# Side-chain changes in a minibinder against a parvulin-like PPIase

A lone histidine sits among the nonpolar and charged side chains of the binding site on the target, a parvulin-like PPIase from Alphaproteobacteria. The starting minibinder, 82 residues long, meets this site mainly through its first helix.

Target sequence: MTRRVKRDIYVQKSITEKVDDAAIKTRYDELIKEFPAGPEVKARHILVKTEDEAKAIINELNGGADFEKLAKEKSTGPSGPRGGDLGYFGKGQMVPAFDKAVFELEKGKHSTEPVKSNFGWHVIKVDDTRQKSPPPLEQIKDRLSALVAQEKLQELVKDLRTKAKIERVK

Starting binder: SEEEEEEEEIEELRRRIAMLKFELKFFIKQYRRARIEYLFYILMNGPPNAGDEDAKLEGMLRVIKEMRARLRRLIRRLERLQ

All structures and effects on binding are computed rather than measured. Each design modifies the working design, the best so far, which is initially the starting binder.

## M19A and R33F

One would expect the M19A/R33F design to bind more weakly than the working design. Binder Met19 lies against target Leu47, Pro78 and Phe119, which alanine hardly reaches. Binder Phe33 keeps the arginine's contacts with target Pro36 and Gln93. Lost packing at position 19 is the likelier cause, though neither change is isolated.

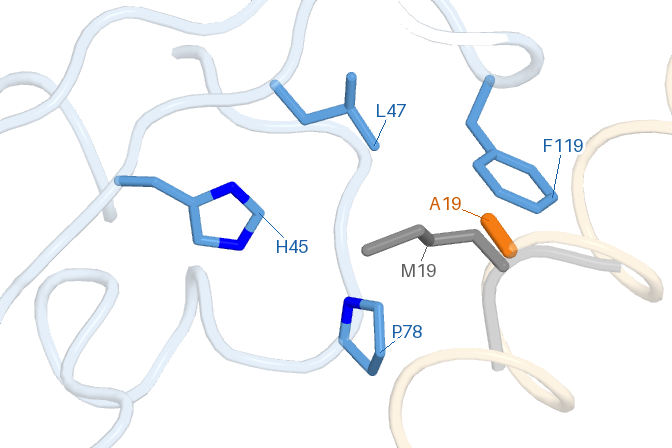
M19A beside target His45, Leu47, Pro78 and Phe119, with the old side chain gray, the new one orange and target residues blue. These views use one predicted model apiece and draw its polar contacts as dashes; the text follows the consensus of the predictions, so the two can differ.

## L20A and E23K

The prediction flags L20A/E23K as lower in affinity. Binder Ala20 loses the leucine's contact with target Pro78, while binder Lys23 only grazes that proline and lacks the glutamate's hydrogen bond to target His45. Lysine's side chain cannot accept such a bond, which may contribute.

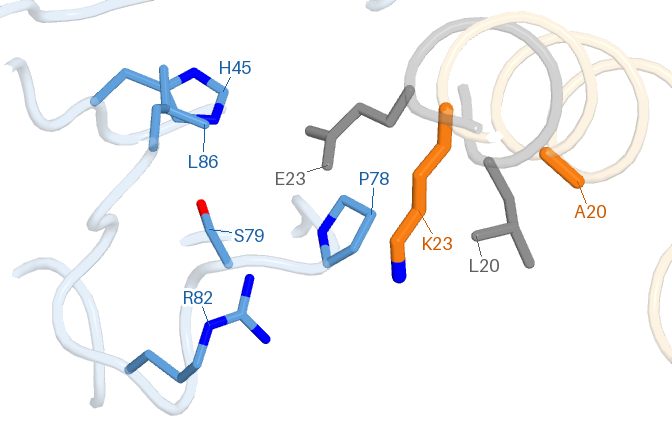
E23K and L20A with target His45, Pro78, Ser79, Arg82 and Leu86.

## F27V

After F27V, the binder is predicted to hold the target more loosely than the working design does. Binder Phe27 rests on target Leu86, whereas valine makes no steady contact. Although also hydrophobic, it appears too short to span the gap.

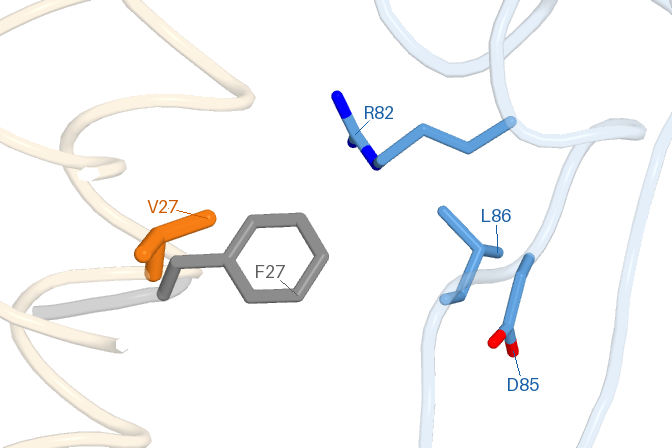
F27V with target Arg82, Asp85 and Leu86.

## L20D and E23N

Under L20D/E23N, computed affinity goes down. Binder Asp20 leaves target Pro78, and the shorter Asn23 beside it forms no hydrogen bond to target His45. As with L20A/E23K, binder Phe26 and Phe27 also lose target Leu86, suggesting that the original pair helps seat the helix.

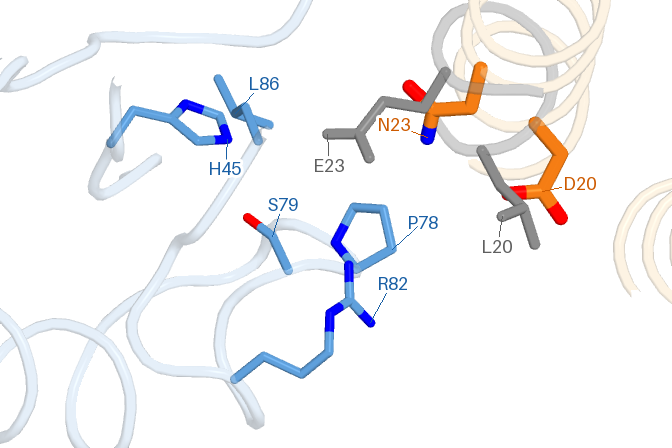
E23N and L20D with target His45, Pro78, Ser79, Arg82 and Leu86.

## M19V

Set against the working design, M19V comes out ahead in predicted affinity. Unlike alanine, binder Val19 retains the methionine's contacts with target Leu47, Pro78 and Phe119, and binder Arg15 gains a hydrogen bond to target Thr76. Valine may fill the patch with less flexibility to surrender on binding. M19V is carried forward.

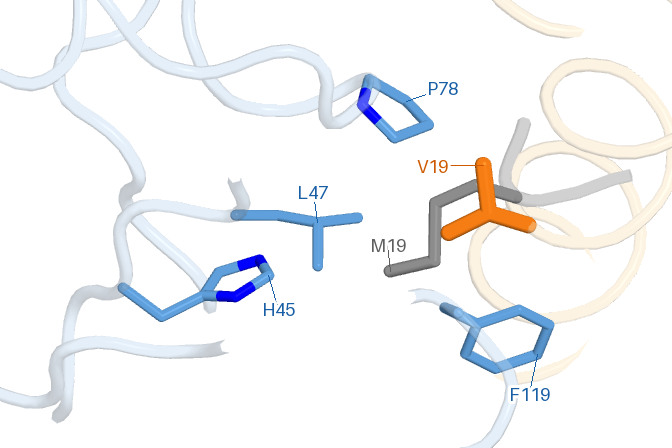
M19V with target His45, Leu47, Pro78 and Phe119.

## L39K and F40H

The L39K/F40H design is expected to bind more weakly than the working design. Binder Lys39 gives up target Leu31 and only brushes Glu34. Binder His40 hydrogen-bonds to the target Leu31 backbone but loses the phenylalanine's contacts with Ile32 and Ile140. Polar side chains seem poorly suited to this hydrophobic patch.

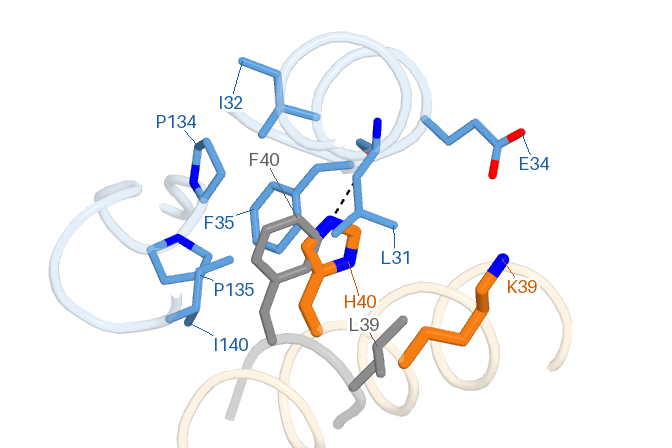
F40H and L39K with target Leu31, Ile32, Glu34, Phe35, Pro134, Pro135 and Ile140.

## E12W and I36V

Predicted affinity registers as essentially flat for E12W/I36V. Binder Trp12 trades a salt bridge with target Lys49 for contact with Thr76, and binder Val36 keeps target Glu34 but loses Phe35. These effects may be small or may cancel, and the working design stands.

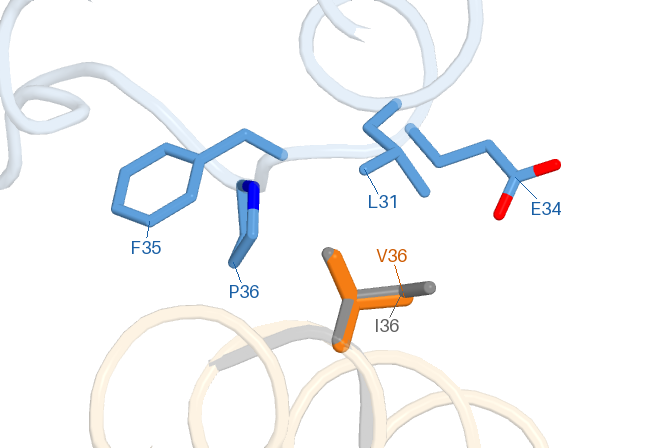
I36V with target Leu31, Glu34, Phe35 and Pro36.

## F26A and K29R

After F26A/K29R, the modelled hold on the target is far looser than the working design's. Binder Phe26 nestles among target Leu86, Phe89, Gln93 and Met94, of which alanine reaches only Met94. Binder Arg29 touches target Gln93 as the lysine does, so removal of the ring probably dominates.

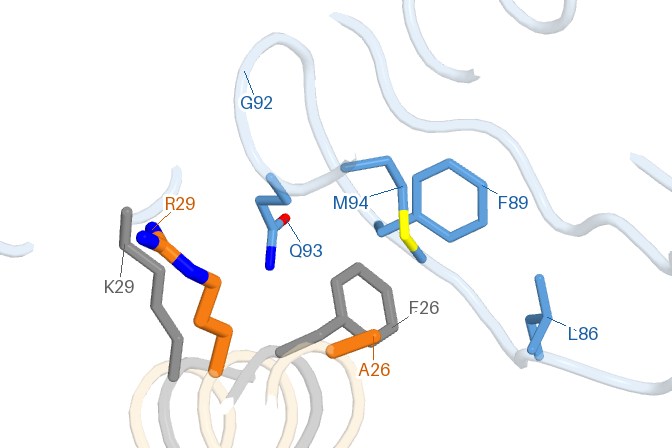
F26A and K29R with target Leu86, Phe89, Gly92, Gln93 and Met94.

## E12S and I42L

Under E12S/I42L, predicted affinity holds about steady, and neither change is kept. Binder Ser12 loses the salt bridge to target Lys49, which again appears dispensable. At binder position 42, isoleucine and leucine alike only skim target Arg143.

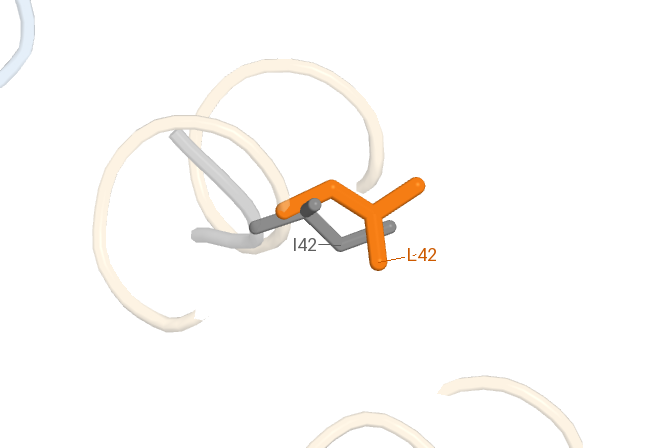
I42L, with no target residue near enough to be drawn.

## E12K and R33K

The computed affinity of E12K/R33K comes out far behind the working design's. Binder Lys33 stays against target Pro36 but lacks the salt bridge that the arginine now makes with target Glu40. Binder Lys12 loses the bridge to target Lys49. Since that loss is tolerated in earlier designs, the missing Glu40 bridge or repulsion from Lys49 is more suspect. Binder Phe26 also slips off target Leu86.

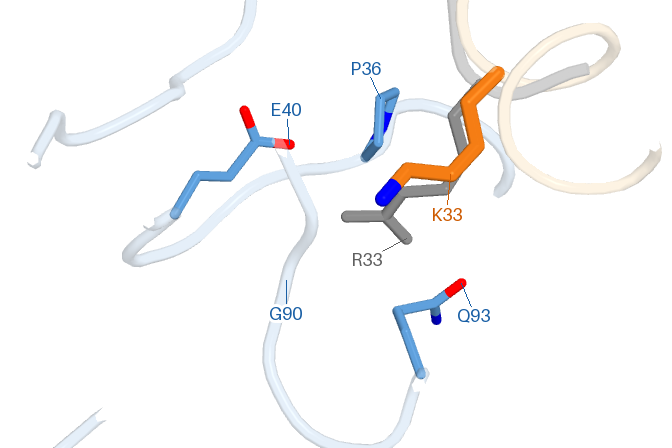
R33K with target Pro36, Glu40, Gly90 and Gln93.

## N45Y

One would expect the N45Y design to bind about as tightly as the working design, which is retained. Both asparagine and tyrosine at binder position 45 scarcely reach target Arg143, so the ring apparently finds little to bury itself against.

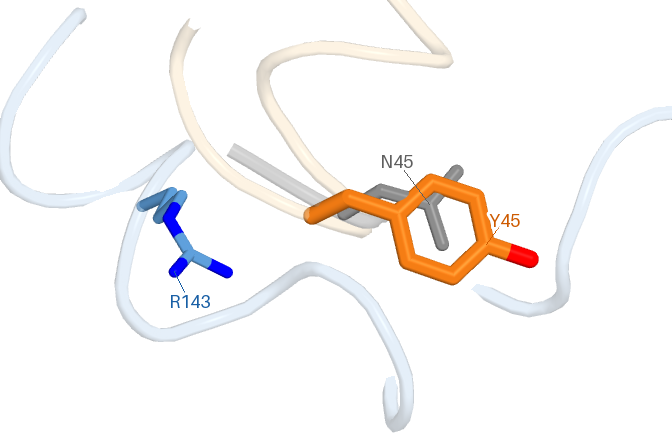
N45Y with target Arg143.

## K29H and L43F

The prediction flags a large drop in affinity for K29H/L43F. Binder His29 adds a hydrogen bond to target Gln93, and binder Phe43 keeps the leucine's contacts with target Ile140, Arg143 and Leu144 while adding Leu147. These gains do not explain the drop. However, binder Leu39 loses target Leu31 and binder Phe40 loses target Ile140, so the bulkier ring may displace its neighbours.

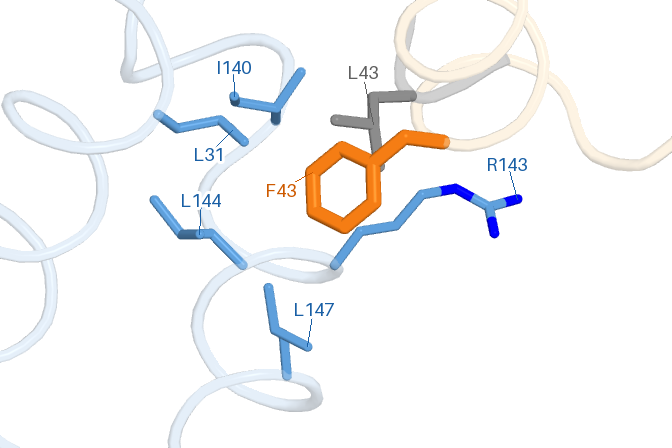
L43F with target Leu31, Ile140, Arg143, Leu144 and Leu147.

## L39F and M44A

After L39F/M44A, the binder is predicted to grip the target more tightly than the working design does. Binder Phe39 keeps target Leu31 and extends to Leu147. Binder Ala44 gives up target Pro135 and Ile140 but retains Gln139 and the backbone hydrogen bond to Arg143. The ring's longer reach may help, as may reduced crowding at position 44. Both changes are carried forward.

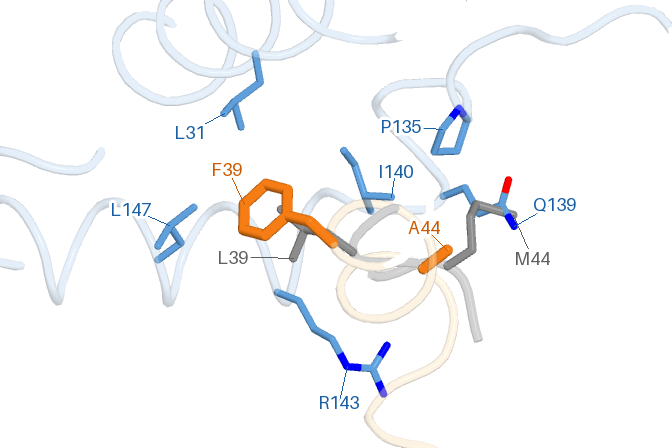
M44A and L39F with target Leu31, Pro135, Gln139, Ile140, Arg143 and Leu147.

## R15K and F26T

Under R15K/F26T, computed affinity falls sharply. Binder Arg15 by now only grazes target Lys49 and Phe119, so lysine has little to lose. Binder Thr26, like alanine before it, keeps only target Met94, and binder Gln30 loses its hydrogen bond to target Gln93. This again points to the missing ring.

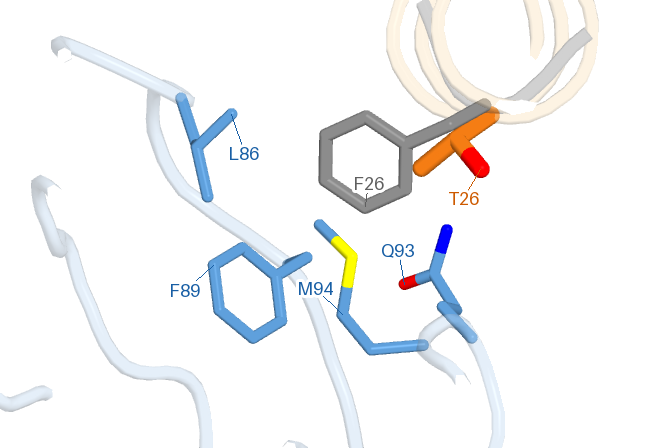
F26T with target Leu86, Phe89, Gln93 and Met94.

## F27Y and F40R

F27Y/F40R comes out far behind the working design in predicted affinity. The binder cannot be placed reliably, so its new contacts are unknown. In the working design, binder Phe27 touches target Leu86, and binder Phe40 sits among target Leu31, Ile32, Phe35, Pro135 and Ile140. Burying a charge there is plausibly costly, though the tyrosine may contribute.

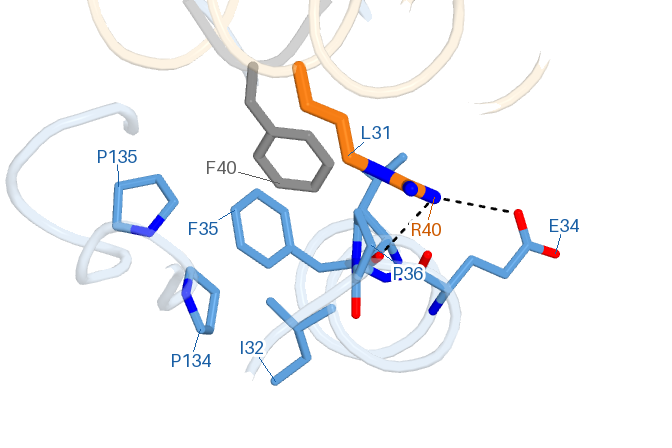
F40R with target Leu31, Ile32, Glu34, Phe35, Pro36, Pro134 and Pro135.

## L20T and V63I

The L20T/V63I design is expected to bind more tightly than the working design. Binder Thr20 still meets target Pro78, and binder Ile63, on the second helix, still meets target Arg82. The gains lie elsewhere: binder Arg16, Ala18 and Met67 now touch target Thr76, Phe119 and Pro78, respectively, perhaps because the helices settle closer. Both changes are carried forward.

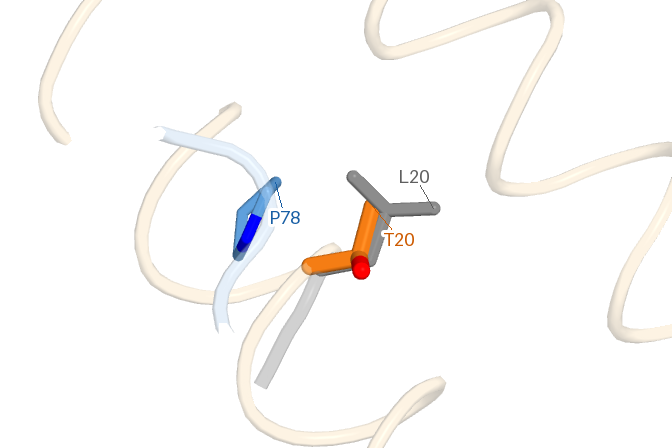
L20T with target Pro78.

## N45Y in the updated background

Predicted affinity again registers as about level for N45Y. Binder Tyr45 now hydrogen-bonds to target Gln139, replacing the asparagine's glancing contact with target Arg143. Competition from water may offset the new bond, and the change is not kept.

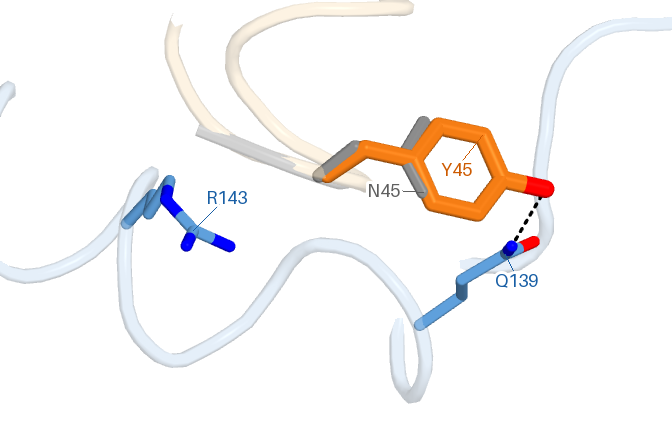
N45Y with target Gln139 and Arg143.

## M19V, L20T, L39F, M44A and V63I together

The best design combines these five changes. It is predicted to bind far better than the starting binder, and its interface is modelled with confidence.

Final binder: SEEEEEEEEIEELRRRIAVTKFELKFFIKQYRRARIEYFFYILANGPPNAGDEDAKLEGMLRIIKEMRARLRRLIRRLERLQ

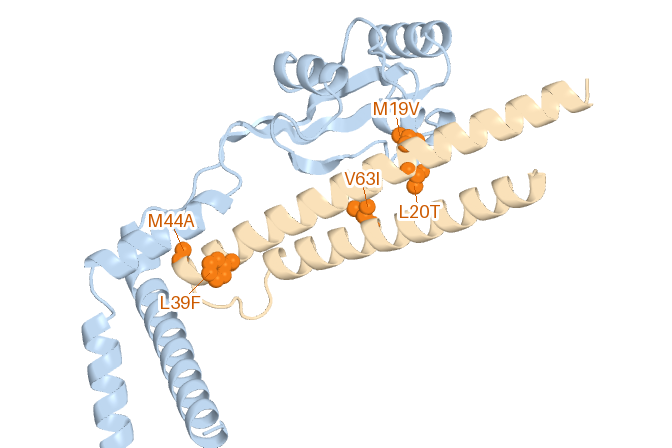
The final complex, with the target pale blue, the binder pale orange and side chains that differ from the start as orange spheres.

## What the target favors

The predictions favor a helix anchored by two phenylalanines: binder Phe26 against target Leu86, Phe89 and Met94, and binder Phe40 in the hydrophobic patch around target Phe35 and Ile140. Binder Phe27 and Leu43 support them, and compact Val19 suits the patch at target Leu47. The binder pairs Phe39/Ala44 and Thr20/Ile63 are also favored, although their members are not tested separately.

Among polar contacts, the predictions favor keeping binder Glu23 at target His45 and binder Arg33 at target Glu40. Binder positions 42 and 45 appear more permissive. Judging mostly from paired changes, the binder should avoid small side chains at 26 and 27, alanine at 19, polar or charged residues at 39 and 40, added bulk at 43, and lysines at 12 and 33 together.